# Shaping a minibinder for a Streptomyces UTRA domain

The target, a UTRA domain-containing protein from Streptomyces: MNSRPEGGHRERQEVPAPGEVAALLGLHAEESVVVRRRIIQLDGEPCELTDTYYPPSIARGTRLAEKGKIPGGAVTLLAELGYVGARVREDVTAGMPSDEERDALRMGAVEPVLRLSRVTLDGEDKPIQVDVMVMPAHRQRLRYEIRIG

The starting binder, 91 residues long: GKRRLTLPVKLRVTKQDDGSFDVKIEVDDKALEDFFAALDDAAKSDPEKAPDEELARAAFQMAIVSAVKLAKEYGADSLEANTTVSVEVDS

Modelled complex:
Amino acid sequence: MNSRPEGGHRERQEVPAPGEVAALLGLHAEESVVVRRRIIQLDGEPCELTDTYYPPSIARGTRLAEKGKIPGGAVTLLAELGYVGARVREDVTAGMPSDEERDALRMGAVEPVLRLSRVTLDGEDKPIQVDVMVMPAHRQRLRYEIRIG
Amino acid sequence: GKRRLTLPVKLRVTKQDDGSFDVKIEVDDKALEDFFAALDDAAKSDPEKAPDEELARAAFQMAIVSAVKLAKEYGADSLEANTTVSVEVDS
């Protein structure tokens, strides 16, 4: 996985696909993918890494492959290009961060993360994007209520 | 190496008339039973380093929140997510 760029808002738009991403998108290992990376900040501290990967066949030559905000959002742009998500498959893993993730999130050595990998599939079950989201497991709290009975 | 304790879950998110979201969770009873039994076994084997129920619960919460956020992002009346919840353990 290429490291996330910091500062200056420069980012690489095409990178060799990480192994998991290549598998989920049905690409050969190290095949090129378009990536949009974000580090979410809360009070000046990183709290979430979010990487979105698109097949080059979909993204190359479009605003998905350009840095900067996408007016109307990426989902709308994909739909305008003819790519509409119909369902997702997700893996949500609780575990320890990679060294790269730990560094980017400025985490201590023993802090676990929640990692979500999502592949979005169109109506013909063809992958159109992969999202990878990573956050420290115990710096965020989800509160909910469940009715029993 | 590390191994994963896994639990397949299907989430079906439906937008309600009042703007809230209903989330239906479908999970196989045997898979659920096996998942928590394995989590408990791991905790007994290494109580200080083993994942616990709190971490598994956090992963479930993220799956639910993720599905709702996606339904909102798509502006969808309904969304189906086929999700695998995993907890890594040392092996």

The site is mostly β-strand. Binder strand 3 pairs with the target strand running from V88 to G95, while binder helix 2 lies across target V92, L114, L116, R118 and M135. All structures and outcomes here come from computer prediction, and none from laboratory measurement. Each variant changes the incumbent, the best binder so far, and is compared with it.

## E88A

Binder E88, on strand 3, rests against target T93 and G95 and forms a backbone hydrogen bond with A94. Can alanine stand in?

Predicted affinity falls, so E88 stays. Alanine only grazes target A94. The longer side chain probably helps hold this end of the strand pairing in place.

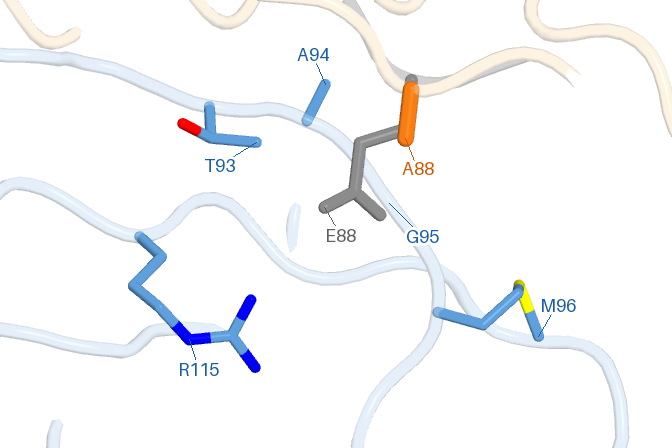
E88A beside target T93, A94 and G95, with the old side chain gray, the new one orange and target residues blue. In every panel, a dashed line is a polar contact in that particular model; the text goes by what most predictions agree on, which may be fewer bonds.

## L70M

Binder L70, on helix 2, lies against target V88 and R118. What does a more flexible methionine do?

Predicted affinity holds level, and the incumbent stands. M70 keeps only target R118. Elsewhere, binder L55 leaves target A94 and binder T83 loses its hydrogen bond to target E90, so these contacts appear dispensable.

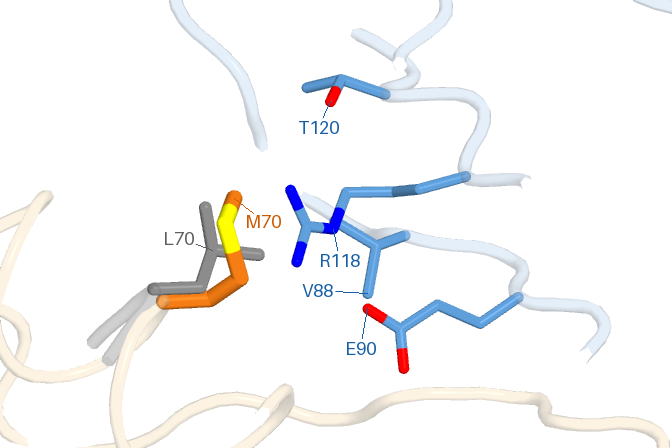
L70M near target V88, E90, R118 and T120.

## E80L

Binder E80, on strand 3, just brushes target R87 and V88. Does a hydrophobic replacement matter?

The calculation has no real preference, so E80 remains. Leucine merely skims target V88, suggesting that this position is too peripheral to bury much surface.

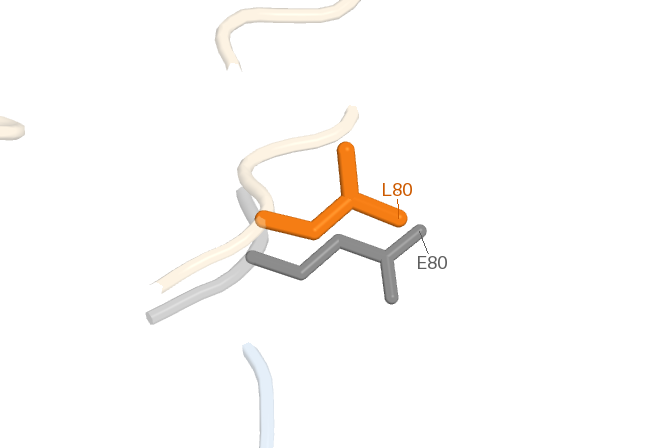
E80L, with no target residue near enough to be drawn.

## T6S

Binder T6, on strand 1, has no lasting contact with the target. What follows from removing its methyl group?

The variant is a better predicted binder and becomes the incumbent. Serine makes no lasting contact either, so the interface does not explain the gain.

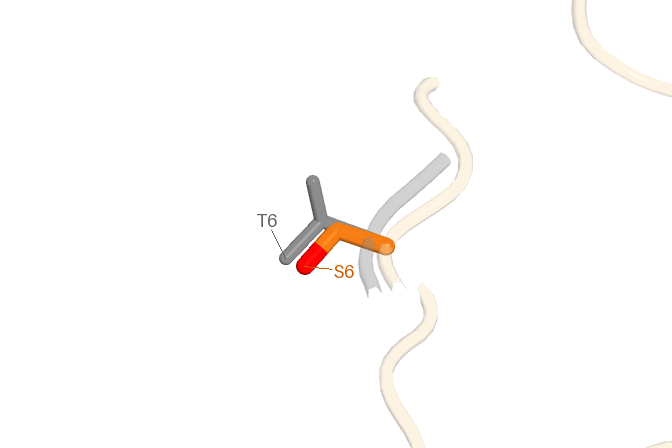
T6S, with no target residue within drawing range.

## M62T

Binder M62 reaches from helix 2 to target V92, L114, L116, M133 and M135. How does threonine fare on this hydrophobic patch?

It is disfavored by the calculation and is dropped. T62 hydrogen-bonds to target Q140 and keeps V92, L114 and M135, but loses L116 and M133. The new bond apparently fails to offset a poorer fit.

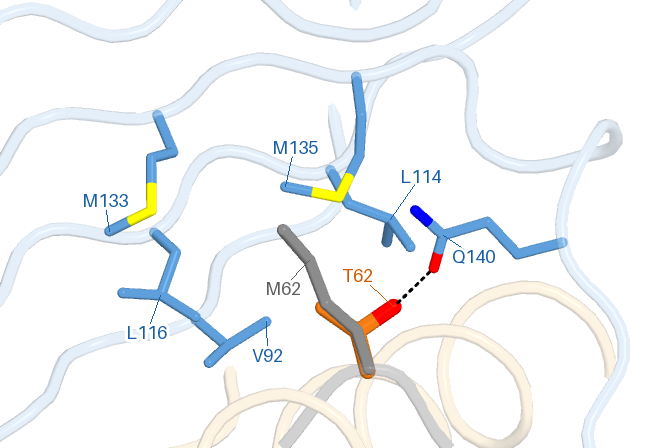
M62T among target V92, L114, L116, M133, M135 and Q140.

## A58G and A59Q

On helix 2, binder A58 sits against target L114, and binder A59 lightly touches target V92 and L114. What if the first shrinks and the second grows?

Predicted affinity falls, and both alanines stay. G58 hardly reaches target L114, while Q59 meets target V92, T93 and A94 and hydrogen-bonds to the V92 backbone. Binder M62 trades target V92 for R115, and binder S86 loses target T93 and its backbone bond to A94. Glutamine may wedge the strands apart, though glycine could also weaken the helix.

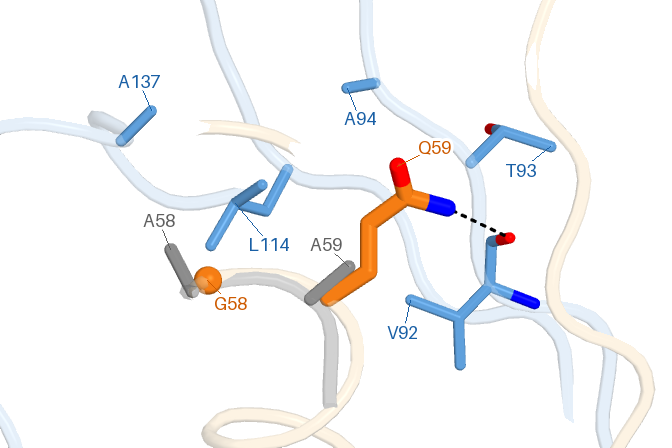
A58G and A59Q beside target V92, T93, A94 and L114.

## A59R and V87L

Binder A59 grazes target V92 and L114, and binder V87, on strand 3, grazes target A94. What comes of enlarging both?

The variant is a far poorer predicted binder and is set aside. No reliable bound arrangement emerges. Crowding is plausible, but either change could be responsible.

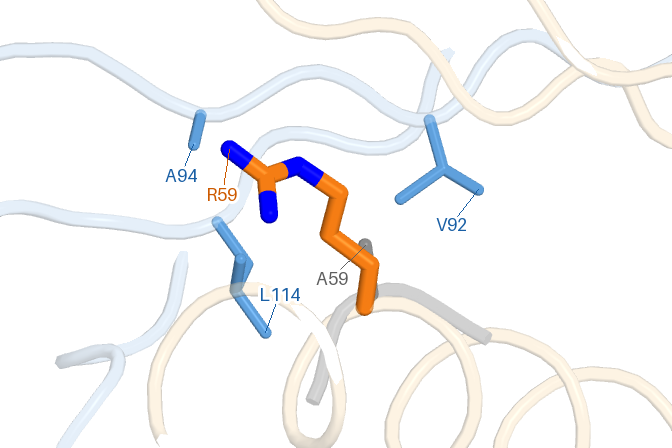
A59R with target V92, A94 and L114.

## A59K

Binder A59 is again the subject, with its light touch on target V92 and L114. What does lysine do on its own?

Predicted affinity falls sharply, so alanine remains. The model cannot place the binder with confidence. This single change suggests that a long, charged side chain suits the narrow, nonpolar space poorly.

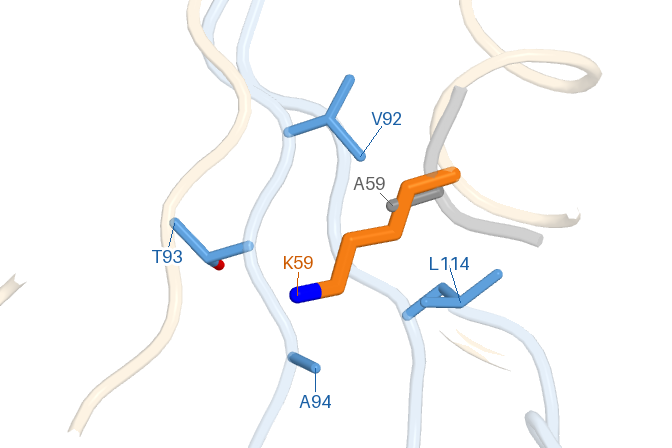
A59K with target V92, T93, A94 and L114.

## S66I and Y74I

On helix 2, binder S66 hydrogen-bonds to target R118, and binder Y74 leans on target V75 and G85. How do isoleucines perform here?

The pair is strongly disfavored by the calculation and is discarded. There is no dependable complex to inspect. Isoleucine offers neither serine's hydroxyl nor tyrosine's broad ring, and either loss might matter.

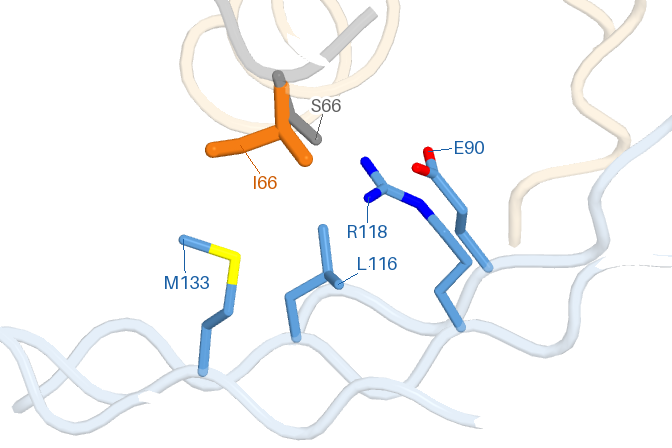
S66I near target E90, L116, R118 and M133.

## L55M and E88D

Binder L55, on helix 2, contacts target P112, while binder E88 lies along target T93 and G95 and bonds to the A94 backbone. What do two conservative changes yield?

They yield a poorer predicted binder, and neither is kept. M55 adds target A94, and binder M62 picks up target R115. D88 retains the backbone bond but loses target T93 and G95. That echoes E88A and points to side-chain length, although M55 may contribute.

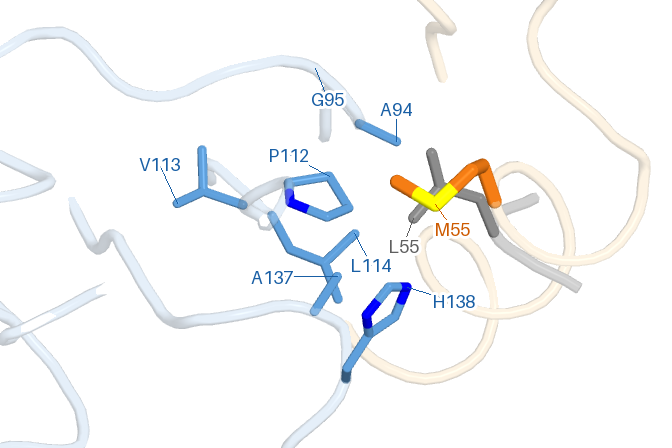
L55M near target A94, P112, L114 and H138.

## V65L

In the incumbent, binder V65 on helix 2 has no persistent target contact. Does leucine's extra reach count?

Predicted affinity is essentially unchanged, so valine stays. Leucine finds no persistent partner either, which probably explains the indifference.

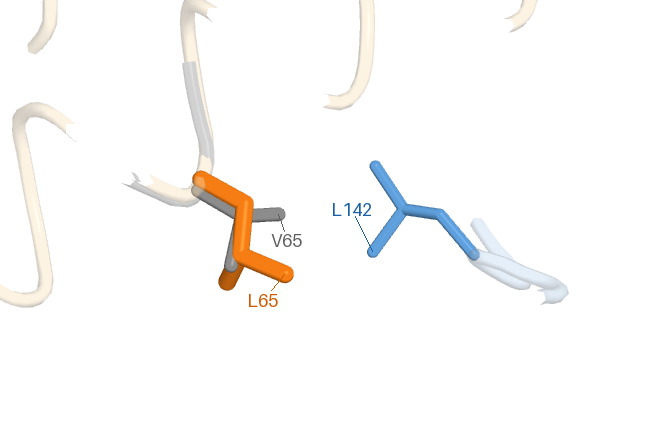
V65L near target L142.

## L55V

Binder L55 rests on target P112. What happens with the shorter valine?

Predicted affinity falls steeply, and leucine is retained. The binder's placement becomes uncertain. Valine may be too short to reach target P112, and its β-branch is less suited to a helix.

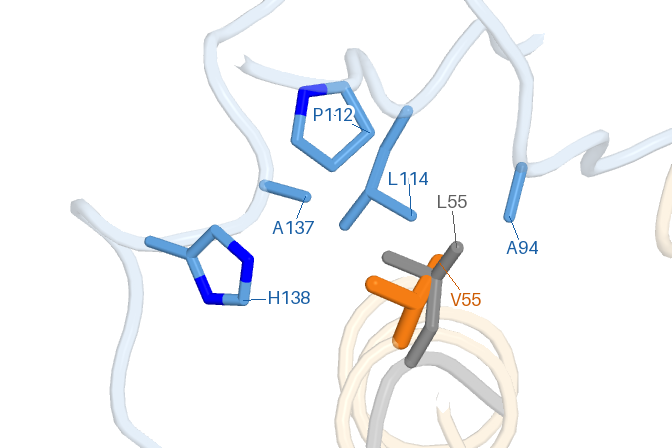
L55V near target A94, P112, L114 and H138.

## A58L and A59R

Binder A58 contacts target L114, and binder A59 brushes target V92 and L114. How does a leucine and arginine pair do?

The calculation heavily disfavors it, and the incumbent stands. No credible binding mode appears. Given A59K, arginine is the likelier cause, and leucine at 58 cannot be judged separately.

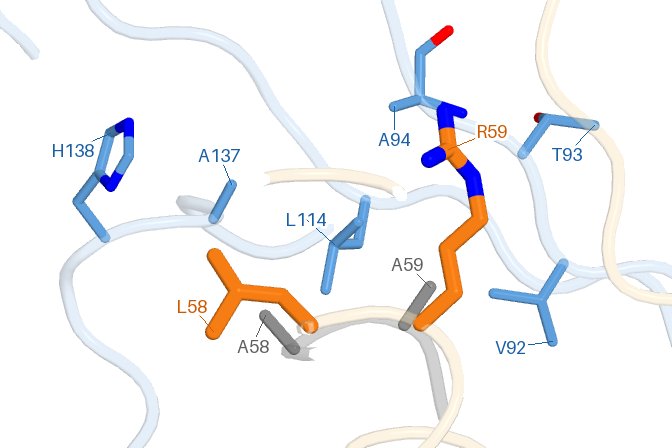
A58L and A59R near target V92, A94, L114 and H138.

## A58E and M62L

Binder A58 sits on target L114, and binder M62 spans target V92, L114, L116, M133 and M135. What do glutamate and leucine make of these surfaces?

Predicted affinity rises, and both changes carry forward. E58 keeps target L114 and reaches H138, lying against it and hydrogen-bonding to both its backbone and side chain. L62 covers target L114, L116 and M135. A polar anchor beside compact hydrophobic packing is a plausible reason, but neither change is tested alone.

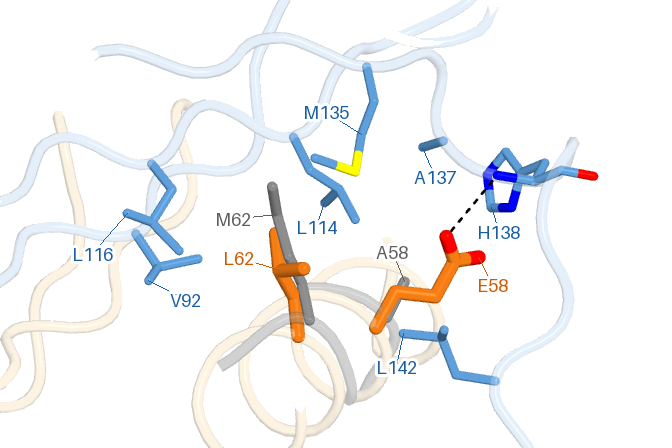
A58E and M62L with target L114, L116, M135 and H138.

## L55F and F60I

Binder L55 now touches target A94, P112 and H138, while binder F60, also on helix 2, has no stable target contact. What if one gains a ring and the other loses one?

The result is a much poorer predicted binder, so both changes are dropped. The model finds no trustworthy complex. F55 may be too bulky, or I60 may disturb the binder's own fold.

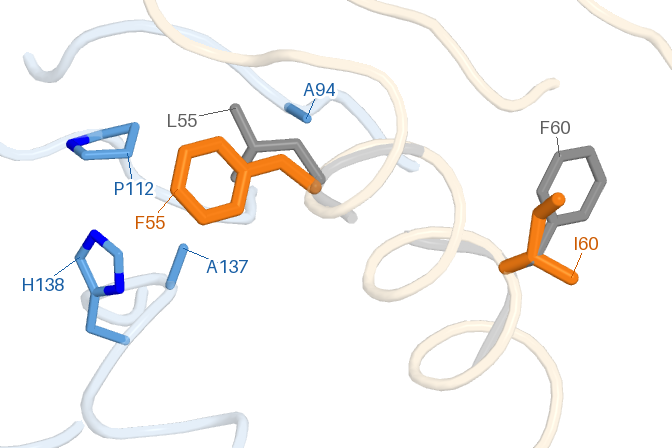
L55F and F60I, with target A94, P112, A137 and H138.

## L70V and N82P

Binder L70 lies against target V88 and R118, and binder N82, on strand 3, makes backbone bonds with target V88 and E90. How do valine and proline fare?

The pair is favored by the calculation and joins the incumbent. V70 keeps only target R118. P82, lacking an amide hydrogen, bonds only to target E90, and binder T83 loses its hydrogen bond to that residue. These losses do not explain the gain. Proline may stiffen the backbone usefully, but the two effects cannot be separated.

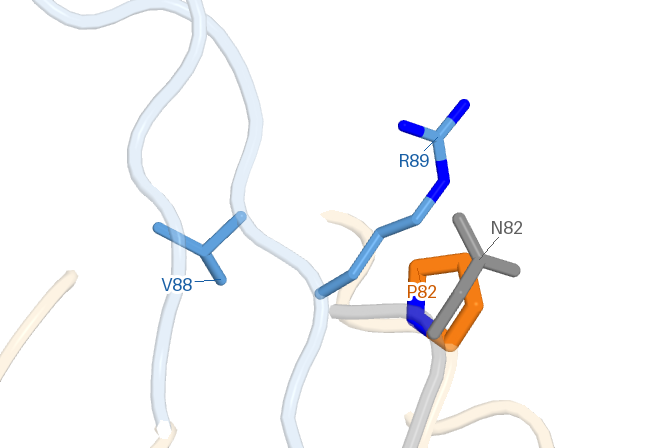
N82P beside target V88 and R89.

## L62S

Binder L62 currently covers target V92, L114, L116 and M135. What does a small, polar serine do?

Predicted affinity hardly moves, and leucine stays. S62 only skims those residues, and binder E58 loses its packing and backbone bond with target H138. However, binder A59, S66 and V70 gain contact with target V92, L116 and V88, respectively. The helix may resettle to compensate, so bulk at 62 seems optional in this setting.

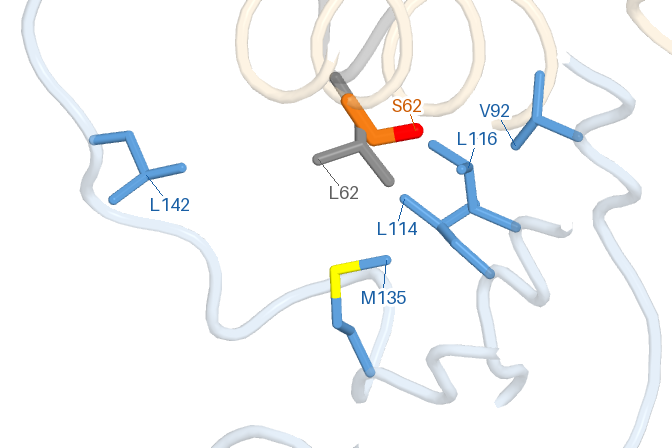
L62S facing target V92, L114, L116 and M135.

## A81V

Binder A81, on strand 3, makes glancing contact with target V88. What does valine change?

Predicted affinity rises, making this the incumbent. V81 nestles against target V88 and E90, and binder V70 also meets target V88, while binder E54 leaves target H138. Valine suits β-strands and probably fills a small gap.

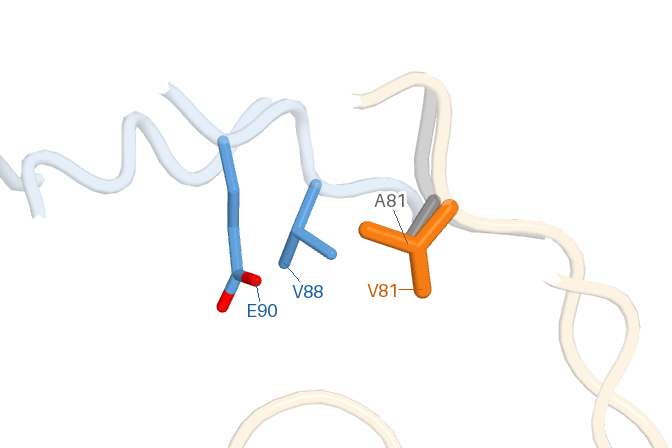
A81V beside target V88 and E90.

## What this target wants

The best design carries T6S, A58E, M62L, L70V, A81V and N82P. It is a far better predicted binder than the start, with a confidently modelled interface.

Its sequence: GKRRLSLPVKLRVTKQDDGSFDVKIEVDDKALEDFFAALDDAAKSDPEKAPDEELAREAFQLAIVSAVKVAKEYGADSLEVPTTVSVEVDS

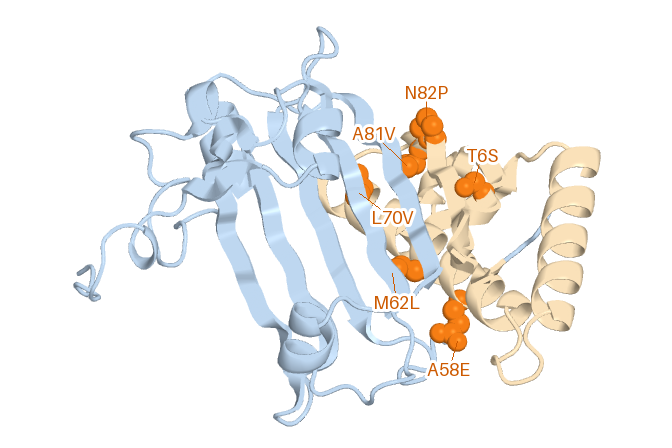
The whole final complex, with the target pale blue, the binder pale orange and side chains that differ from the start as orange spheres.

The predictions favor a binder strand whose backbone, at positions 82, 84, 86 and 88, pairs with target E90, V92 and A94. Along it, they prefer valine at 81 against target V88 and the full length of glutamate at 88 over target T93 and G95.

On the helix, they favor leucine at 55 against target P112 and a small alanine at 59. Glutamate at 58, bonding to target H138, is favored together with leucine at 62 on the hydrophobic patch, though serine at 62 then does about as well. Valine at 70 and proline at 82 are likewise supported only as a pair. Binder S66, bonding to target E90 and R118, and binder Y74, against target V75, appear worth keeping, although they are only changed together.

The calculation argues against long side chains at 59, shorter ones at 55 or 88, and threonine in place of methionine at 62. Leucine at 65 or 80 brings no predicted benefit.